User: The target is a GYD domain-containing protein from Nitrososphaerota. Its site spans a helix, neighbouring strands and loops, and the binder is an antibody Fv.

Target: MSSSHKLFGIFAIHSPESCPLNNAKSKEVFKEIHNKLQSNAVKYGVQEINGFYMSVLEHEWVILVKSNSAHDIEQLCIESGISSFNTVKIVPLTDYHDVLNRINQNQ

Starting Fv: VH: EVKLVESGGDLVKPGGSLKLSCAASGFTFSEKFMSWVRQTPDKRLEWVATILQNNDDIYYPDSVKGRFTISRDNAKNTLYLQIDSLKSEDTAIYFCARHGDLTVIGYWGQGTSVTVSS VL: DIVMTQSPATLSVTPGDRVSLSCRASQTITNWLHWYQQKSHESPRLLIKFADELLSGIPSRFSGSGSGSDFTLSINSVEPEDVGVYYCQNDQKMSYTFGGGTKLEIK

This is the structural model for those sequences.
């Protein structure tokens, strides 16, 4: 198997007071975020954006990206405005079947 | 179903100009990156231009920079390529292409033929 | 510019053969490598993205491998419909370069 860019989860959490539904400044950032995320992903060598989901009541965003550098993803979040009102975690993710295959080969 | 239909290819003389069009349907055009790629008579593929969601983010190879202008009209679901100062080496089939992923060119039209000949 | 070199230029095979098509980059491109198939009188079709990710709807007899600068497209049992030209393509840093192609034909 060739080495490839890996899946990361971007977990972004904001307060109710900073939520785009309740905050004019955050709302302006939110309106631009899709386009900025796409163009900045290209700028920072992110290969794919595999999903962009929100839990409205939990005030949490989940963005799935394929990249080989957490530093690149950090820049993506800063330049796209995600971190202007969110606390952000960048977490490497492994597919279930890849983990299952490792488990089965250790038996 | 994604459809990309190129038009505007013609026989032109060196130094002339030509404008190619690509009508897009079957997807949200304004959300997708688009490219032009040409195929020369020897079957080599050559990237010509890429445009992101709007007319502000555009990329060209050095070989065509200054002569080629890519643009898009999102209200008409149409991609354009203006080719100026045509040279014989611009003879090719020009493909309109939609990206499937960010940089990845995924879907290609049927192409339109440009011939530059004295 | 990154030069993509494909070999062989032409490959003549019998249906059922396993074949491998080579693509080499002049410098490392990690896995920013994609494979296209072009049948006679058709436009190119994306087969494999990021070196080893097979597109939906592409037969499982196709596979890709490699990373860095050496890449391989494999067809584990060639069928007559596979006749055509195969191109590798680099898109690292929004600079697109194609290999010269490998023509696959049936004896």
């Amino acid at each position: 198997m060739s080495s490839s860019h890996k899946l990361f989860g971007i977990f972004a959490i904001h307060s109710p007071e900073s939520c785009p539904l309740n905050n004019a400044k955050s709302k302006e950032v939110f309106k631009e975020i899709h386009n900025k995320l796409q163009s900045n992903a290209v700028k920072y060598g992110v290969q794919e954006i595999n999903g962009f989901y929100m839990s409205v009541l939990e005030h949490e965003w989940v963005i799935l990206v394929k990249s080989n550098s957490a530093h690149d993803i950090e820049q993506l979040c800063i330049e796209s405005g995600i971190s202007s009102f969110n606390t952000v975690k960048i977490v490497p993710l492994t597919d279930y079947h890849d983990v299952l295959n490792r488990i089965n080969q250790n038996q | 179903e994604v459809k990309l239909v190129e038009s505007g290819g013609d026989l032109v003389k060196p130094g002339g100009s030509l404008k190619l069009s690509c009508a897009a349907s079957g997807f949200t055009f304004s959300e997708k990156f688009m490219s032009w790629v040409r195929q020369t008579p020897d079957k080599r593929l050559e990237w010509v231009a890429t445009i992101l969601q709007n007319n502000d983010d555009i990329y060209y190879p050095d070989s065509v920079k200054g002569r080629f202008t890519i643009s898009r009209d999102n209200a008409k679901n149409t991609l354009y390529l203006q080719i100026d100062s045509l040279k014989s080496e611009d003879t090719a089939i020009y493909f309109c292409a939609r990206h499937g992923d960010l940089t990845v060119i995924g879907y290609w039209g049927q192409g339109t033929s440009v011939t530059v000949s004295s | 510019d990154i030069v993509m070199t494909q070999s062989p230029a032409t490959l003549s095979v019998t249906p059922g053969d396993r074949v491998s098509l080579s693509c080499r980059a002049s410098q490392t491109i990690t896995n920013w490598l994609h494979w296209y198939q072009q049948k006679s009188h058709e436009s190119p079709r994306l087969l494999i993205k990021f070196a080893d990710e097979l597109l939906s709807g592409i037969p499982s007899r196709f596979s890709g491998s490699g990373s860095g600068s050496d890449f391989t497209l494999s067809i584990n049992s060639v069928e007559p419909e596979d006749v055509g030209v195969y191109y590798c393509q680099n898109d690292q840093k929004m600079s697109y370069t194609f290999g010269g192609g490998t023509k696959l034909e049936i004896k």

How do they meet?

Expert: The heavy chain covers the target helix around Gln38 and Val42, and both chains meet the strand from Gln47 to Ile49. Binder residues carry H: for heavy or L: for light, target residues have no prefix, and numbering is sequential along each chain. All structures here are modelled, so every effect on binding is a prediction, not a measurement.

User: What does L:Phe50→Thr do?

Expert: L:Phe50, in CDR-L2, rests against Gln47 and Glu48. The swap is predicted to weaken binding greatly, leaving no reliable bound arrangement. A small polar side chain probably cannot cover the strand as the ring does.

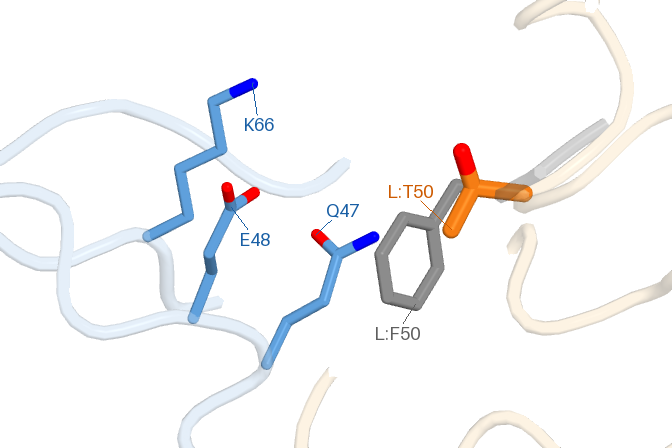
L:Phe50→Thr near Gln47, Glu48 and Lys66, with the old side chain gray, the new one orange and target residues blue. In every panel, a dashed line is a polar contact in that particular model; the text counts only contacts that most of the models share.

User: And H:Phe33→Thr + L:Asn31→Leu?

Expert: H:Phe33 in CDR-H1 lies against Gln38 and Val42, while L:Asn31 in CDR-L1 hydrogen-bonds to His5 and Gln47. The modelled interaction gets much weaker, and its geometry is uncertain. Lost packing, lost hydrogen bonds or both could be responsible.

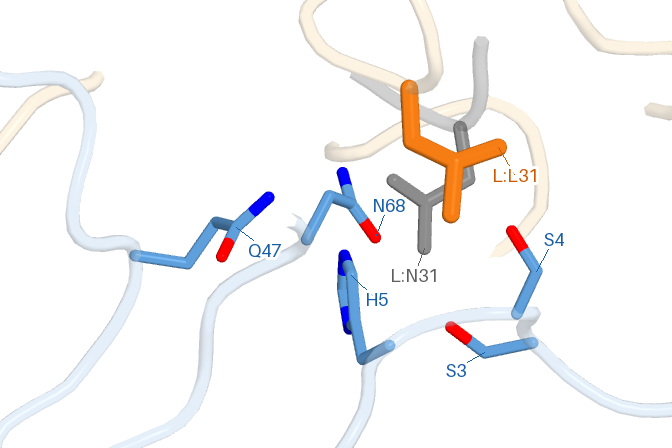
L:Asn31→Leu near Ser4, His5 and Gln47.

User: What about L:Asn31→His alone?

Expert: Replacing that hydrogen-bond partner of His5 and Gln47 is predicted to impair binding. Histidine leans on Ser4 and Lys6 instead, and H:Leu52 gains contact with Val42, but these apparently do not make up for the amide's bonds.

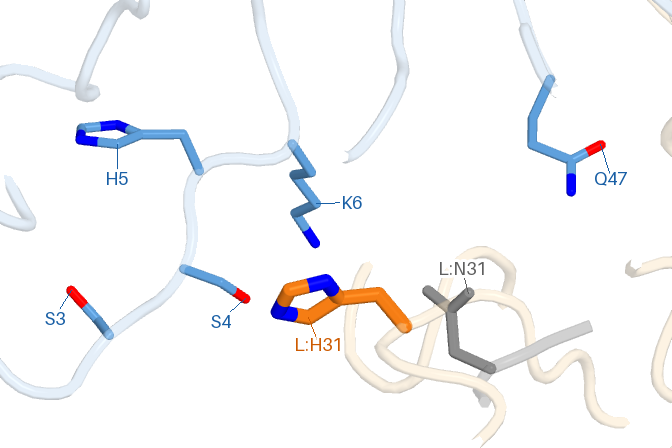
L:Asn31→His with Ser4, His5, Lys6 and Gln47.

User: How does L:Phe50→Val fare?

Expert: Without the ring over Gln47 and Glu48, the modelled interaction gets far weaker, and no dependable complex emerges. Valine is nonpolar yet fares like threonine, suggesting that size or flatness matters here.

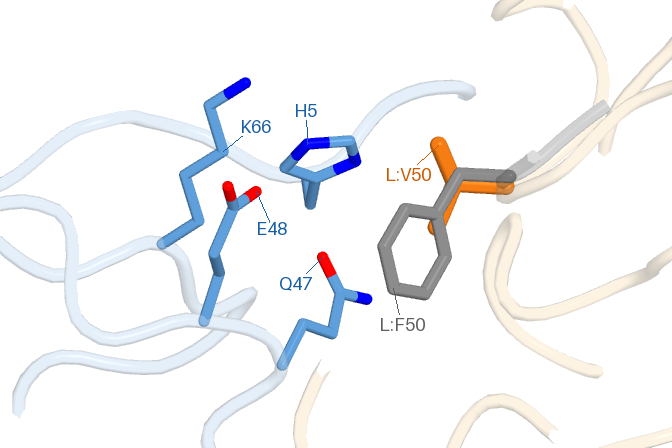
L:Phe50→Val beside Gln47 and Glu48.

User: What happens with H:Asp101→Asn?

Expert: H:Asp101, in CDR-H3, touches Glu48, putting negative charges close together. The swap is predicted to strengthen binding, and this design replaces the starting Fv as the current lead. Asparagine keeps the Glu48 contact and hydrogen-bonds to the Ile49 backbone. It likely helps by removing repulsion and supplying a hydrogen-bond donor in nearly the same shape.

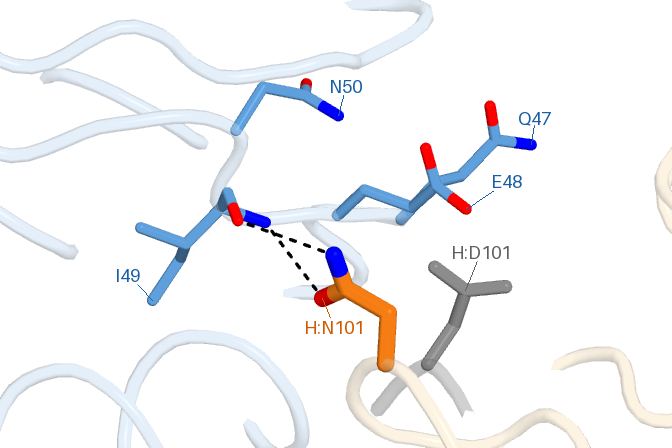
H:Asp101→Asn alongside Glu48 and Ile49.

User: From there, what does H:Asn101→Phe do?

Expert: It replaces the amide that meets Glu48 and the Ile49 backbone, and is predicted to impair binding severely. Phenylalanine still touches Glu48, but its side chain cannot hydrogen-bond, which probably accounts for part of the loss.

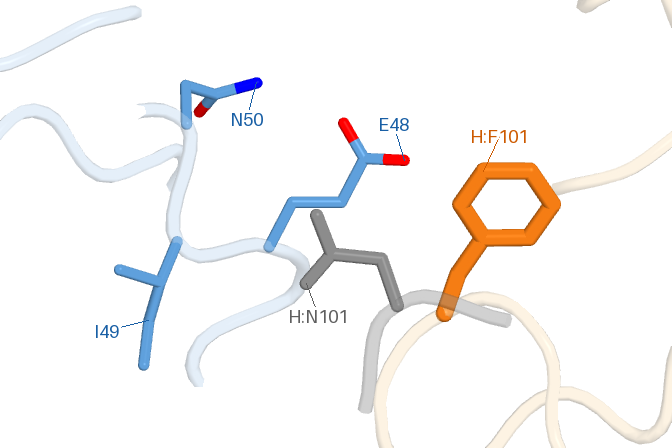
H:Asn101→Phe near Glu48, Ile49 and Asn50.

User: And L:Thr30→Ile + L:Asp52→Gln?

Expert: L:Thr30 in CDR-L1 only grazes Asn68, and L:Asp52 in CDR-L2 brushes Ser4. Together the swaps are predicted to weaken binding. Isoleucine still grazes Asn68, glutamine has no lasting contact, and H:Leu102 picks up Val46. These small shifts do not explain the result.

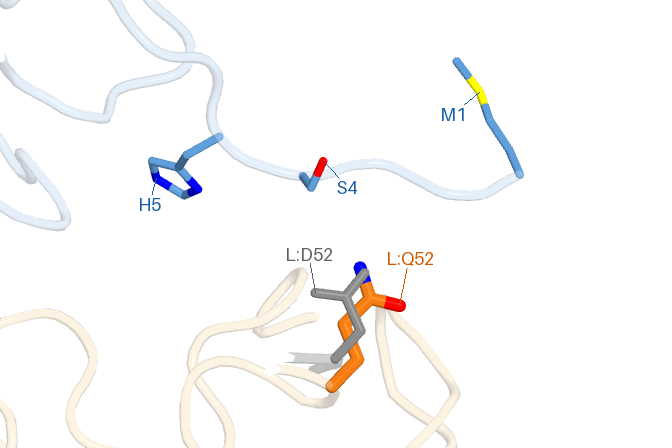
L:Asp52→Gln with Met1, Ser4 and His5.

User: What about H:Asn101→Tyr + H:Leu102→Asn?

Expert: H:Asn101 bonds to the Ile49 backbone, and its CDR-H3 neighbour H:Leu102 nestles among Gln38, Ala41, Gln47, Glu48 and Ile49. The modelled interaction gets much weaker, with no trustworthy placement of the Fv. Losing either the amide or the nonpolar filling between helix and strand could be the cause.

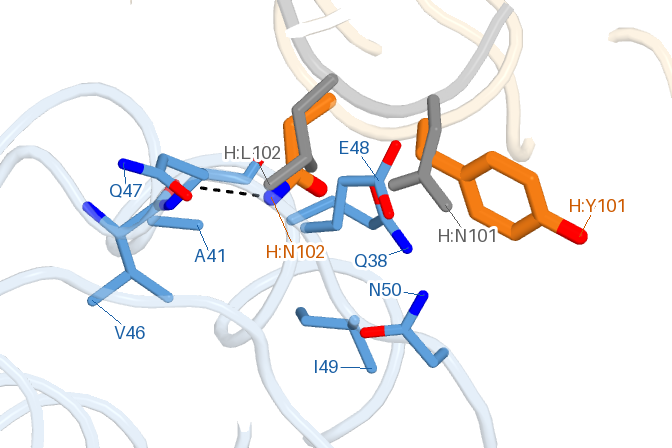
H:Asn101→Tyr + H:Leu102→Asn amid Gln38, Ala41, Glu48 and Ile49.

User: How does H:Asn101→Arg compare with the current lead?

Expert: Giving up the asparagine against Glu48 and Ile49 is predicted to weaken binding. Arginine forms a salt bridge with Glu48, and H:Leu102 adds Val46, but the backbone bond disappears. A compact hydrogen-bonding group seems to suit this spot better than a long, positive one.

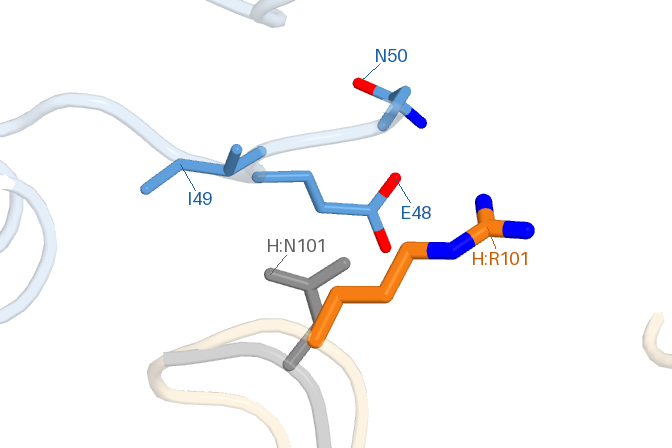
H:Asn101→Arg beside Glu48 and Ile49.

User: What does L:Glu53→Tyr do?

Expert: L:Glu53, in CDR-L2, touches His5 and forms a salt bridge with Lys66, but also sits near the negative Glu48. Predicted binding is essentially unchanged, so the current lead keeps glutamate. Tyrosine makes no persistent contact; the lost attraction and relieved repulsion may cancel.

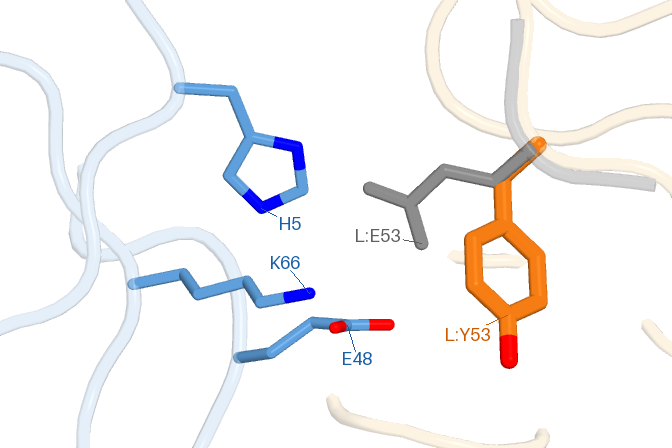
L:Glu53→Tyr with His5, Glu48 and Lys66.

User: And H:Phe33→Lys?

Expert: Taking the ring off Gln38 and Val42 is predicted to impair binding heavily. The bound geometry is unresolved, but a flexible, charged side chain is probably a poor partner for nonpolar Val42.

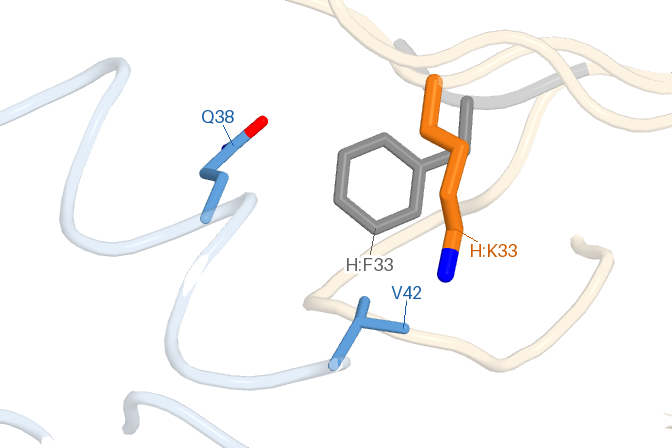
H:Phe33→Lys near Gln38 and Val42.

User: What happens with H:Leu102→Tyr?

Expert: The leucine sits between helix residues Gln38 and Ala41 and the Gln47 to Ile49 strand. With tyrosine, the modelled interaction gets far weaker, and the Fv cannot be placed reliably. The space may be too tight for a long ring with a polar tip.

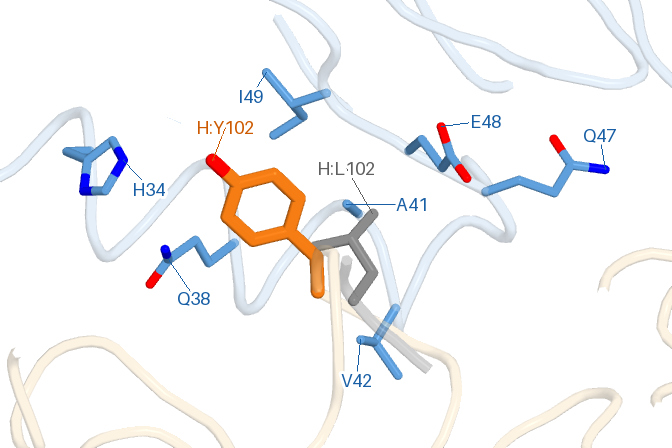
H:Leu102→Tyr among Gln38, Ala41, Gln47 and Ile49.

User: How about L:Lys49→Thr?

Expert: This framework lysine forms a salt bridge with Glu48. The swap is predicted to weaken binding. Threonine hardly reaches Glu48, and although H:Leu102 gains Val46, the missing charge pair likely matters more.

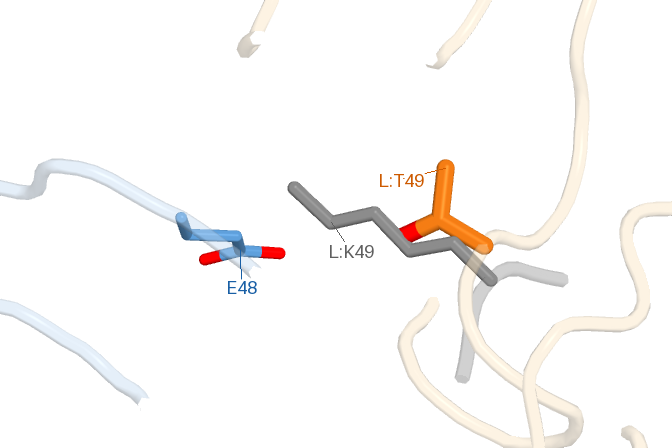
L:Lys49→Thr beside Glu48.

User: What does H:Gln53→Thr + H:Gly100→Leu do?

Expert: H:Gln53, in CDR-H2, touches and hydrogen-bonds to Gln38, while H:Gly100 in CDR-H3 has no regular target contact. The pair is predicted to improve binding, and both swaps join the current lead. Threonine hydrogen-bonds to Asn35 instead, and leucine finds no consistent partner on the target. The new bond may help, or replacing glycine may stiffen the loop, but neither effect is isolated.

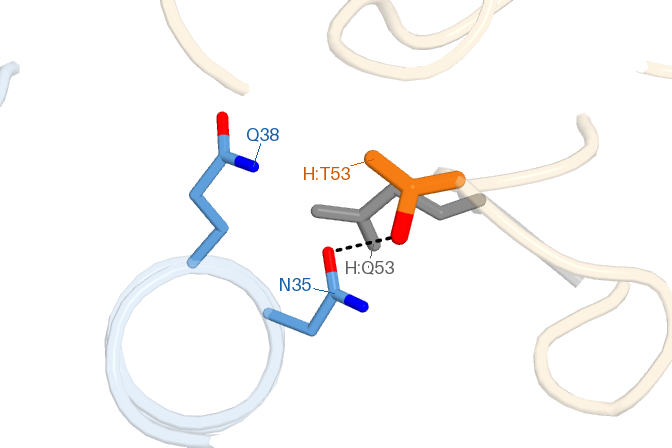
H:Gln53→Thr with Asn35 and Gln38.

User: And H:Phe33→Ile + H:Asn101→Ile?

Expert: These replace the ring on Gln38 and Val42 and the amide on Glu48 and Ile49. The modelled interaction becomes much weaker. H:Ile33 merely skims Val42, and H:Ile101 touches Glu48 without the backbone bond. H:Leu102 also loses Gln38 and L:Phe50 loses Glu48, suggesting that the pair loosens the wider interface.

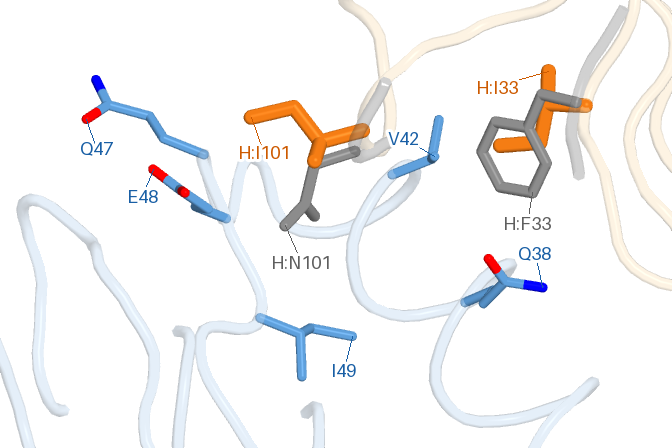
H:Phe33→Ile + H:Asn101→Ile near Gln38, Val42, Glu48 and Ile49.

User: What about H:Leu52→Met + L:Phe50→Ile?

Expert: H:Leu52, in CDR-H2, rests on Ser39, and L:Phe50 covers Gln47 and Glu48. This design is predicted to weaken binding sharply. Methionine reaches Ser39 and Val42, while isoleucine meets His5 and Gln47 but not Glu48. H:Thr53 loses its Asn35 bond, and H:Leu102 parts from Gln38 and Ala41. Losing the ring is a plausible cause, given the earlier L:Phe50 swaps, though methionine may contribute.

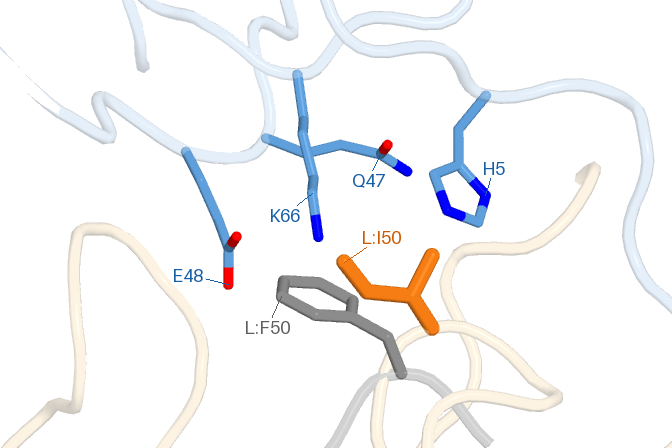
L:Phe50→Ile with His5, Gln47 and Glu48.

User: How does H:Glu31→Thr + H:Leu52→Arg fare?

Expert: H:Glu31 in CDR-H1 lies against His34, and H:Leu52 against Ser39. The combination is predicted to impair binding greatly and yields no convincing complex. Arginine may crowd the helix, or threonine may fall short of His34; their effects cannot be separated.

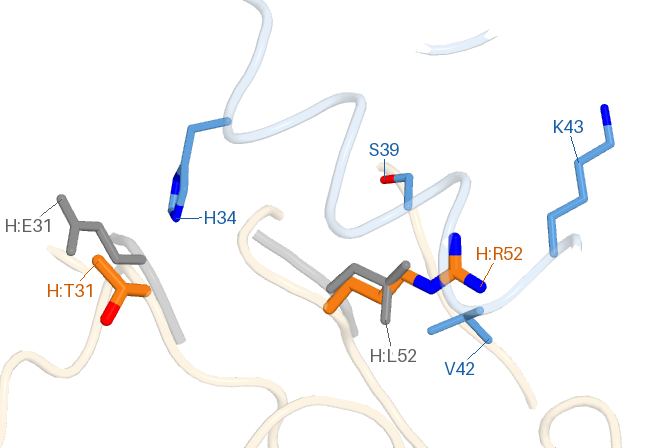
H:Glu31→Thr + H:Leu52→Arg near His34, Ser39 and Lys43.

User: What happens with H:Phe33→Tyr + L:Asp52→Phe?

Expert: H:Phe33 contacts Gln38 and Val42, whereas L:Asp52 has no stable target contact in the current lead. The modelled interaction gets far weaker, leaving the new contacts uncertain. The added hydroxyl may fit poorly against the helix, but the light-chain swap could also disturb CDR-L2.

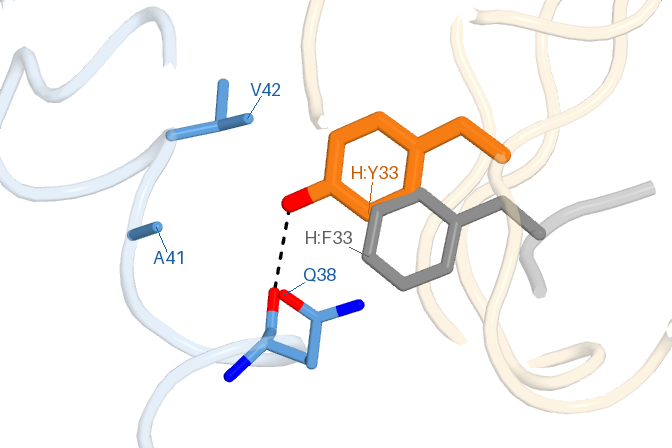
H:Phe33→Tyr beside Gln38, Ala41 and Val42.

User: Which design comes out best overall?

Expert: The one carrying H:Gln53→Thr + H:Gly100→Leu + H:Asp101→Asn. Together these swaps are predicted to strengthen binding greatly over the starting Fv, and the interface is modelled with confidence.

Final Fv: VH: EVKLVESGGDLVKPGGSLKLSCAASGFTFSEKFMSWVRQTPDKRLEWVATILTNNDDIYYPDSVKGRFTISRDNAKNTLYLQIDSLKSEDTAIYFCARHLNLTVIGYWGQGTSVTVSS VL: DIVMTQSPATLSVTPGDRVSLSCRASQTITNWLHWYQQKSHESPRLLIKFADELLSGIPSRFSGSGSGSDFTLSINSVEPEDVGVYYCQNDQKMSYTFGGGTKLEIK

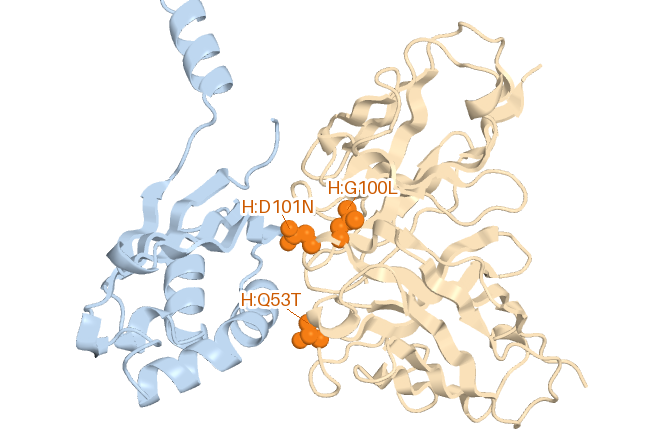
The whole final complex, with the target pale blue, the binder pale orange and side chains that differ from the start as orange spheres.

User: What does this target want from a binder?

Expert: The predictions favor phenylalanine at H:33 against Gln38 and Val42, phenylalanine at L:50 over Gln47 and Glu48, and leucine at H:102 between helix and strand. Around Glu48, they favor a positive lysine at L:49 and a compact, neutral asparagine at H:101 that bonds to the Ile49 backbone. They also favor keeping L:Asn31 for its bond to Gln47, and taking H:Thr53 and H:Leu100 as a pair, while L:53 accepts glutamate or tyrosine.

They argue against shrinking L:Phe50, putting lysine at H:33 or tyrosine at H:102, and placing either charge or a bulky ring at H:101.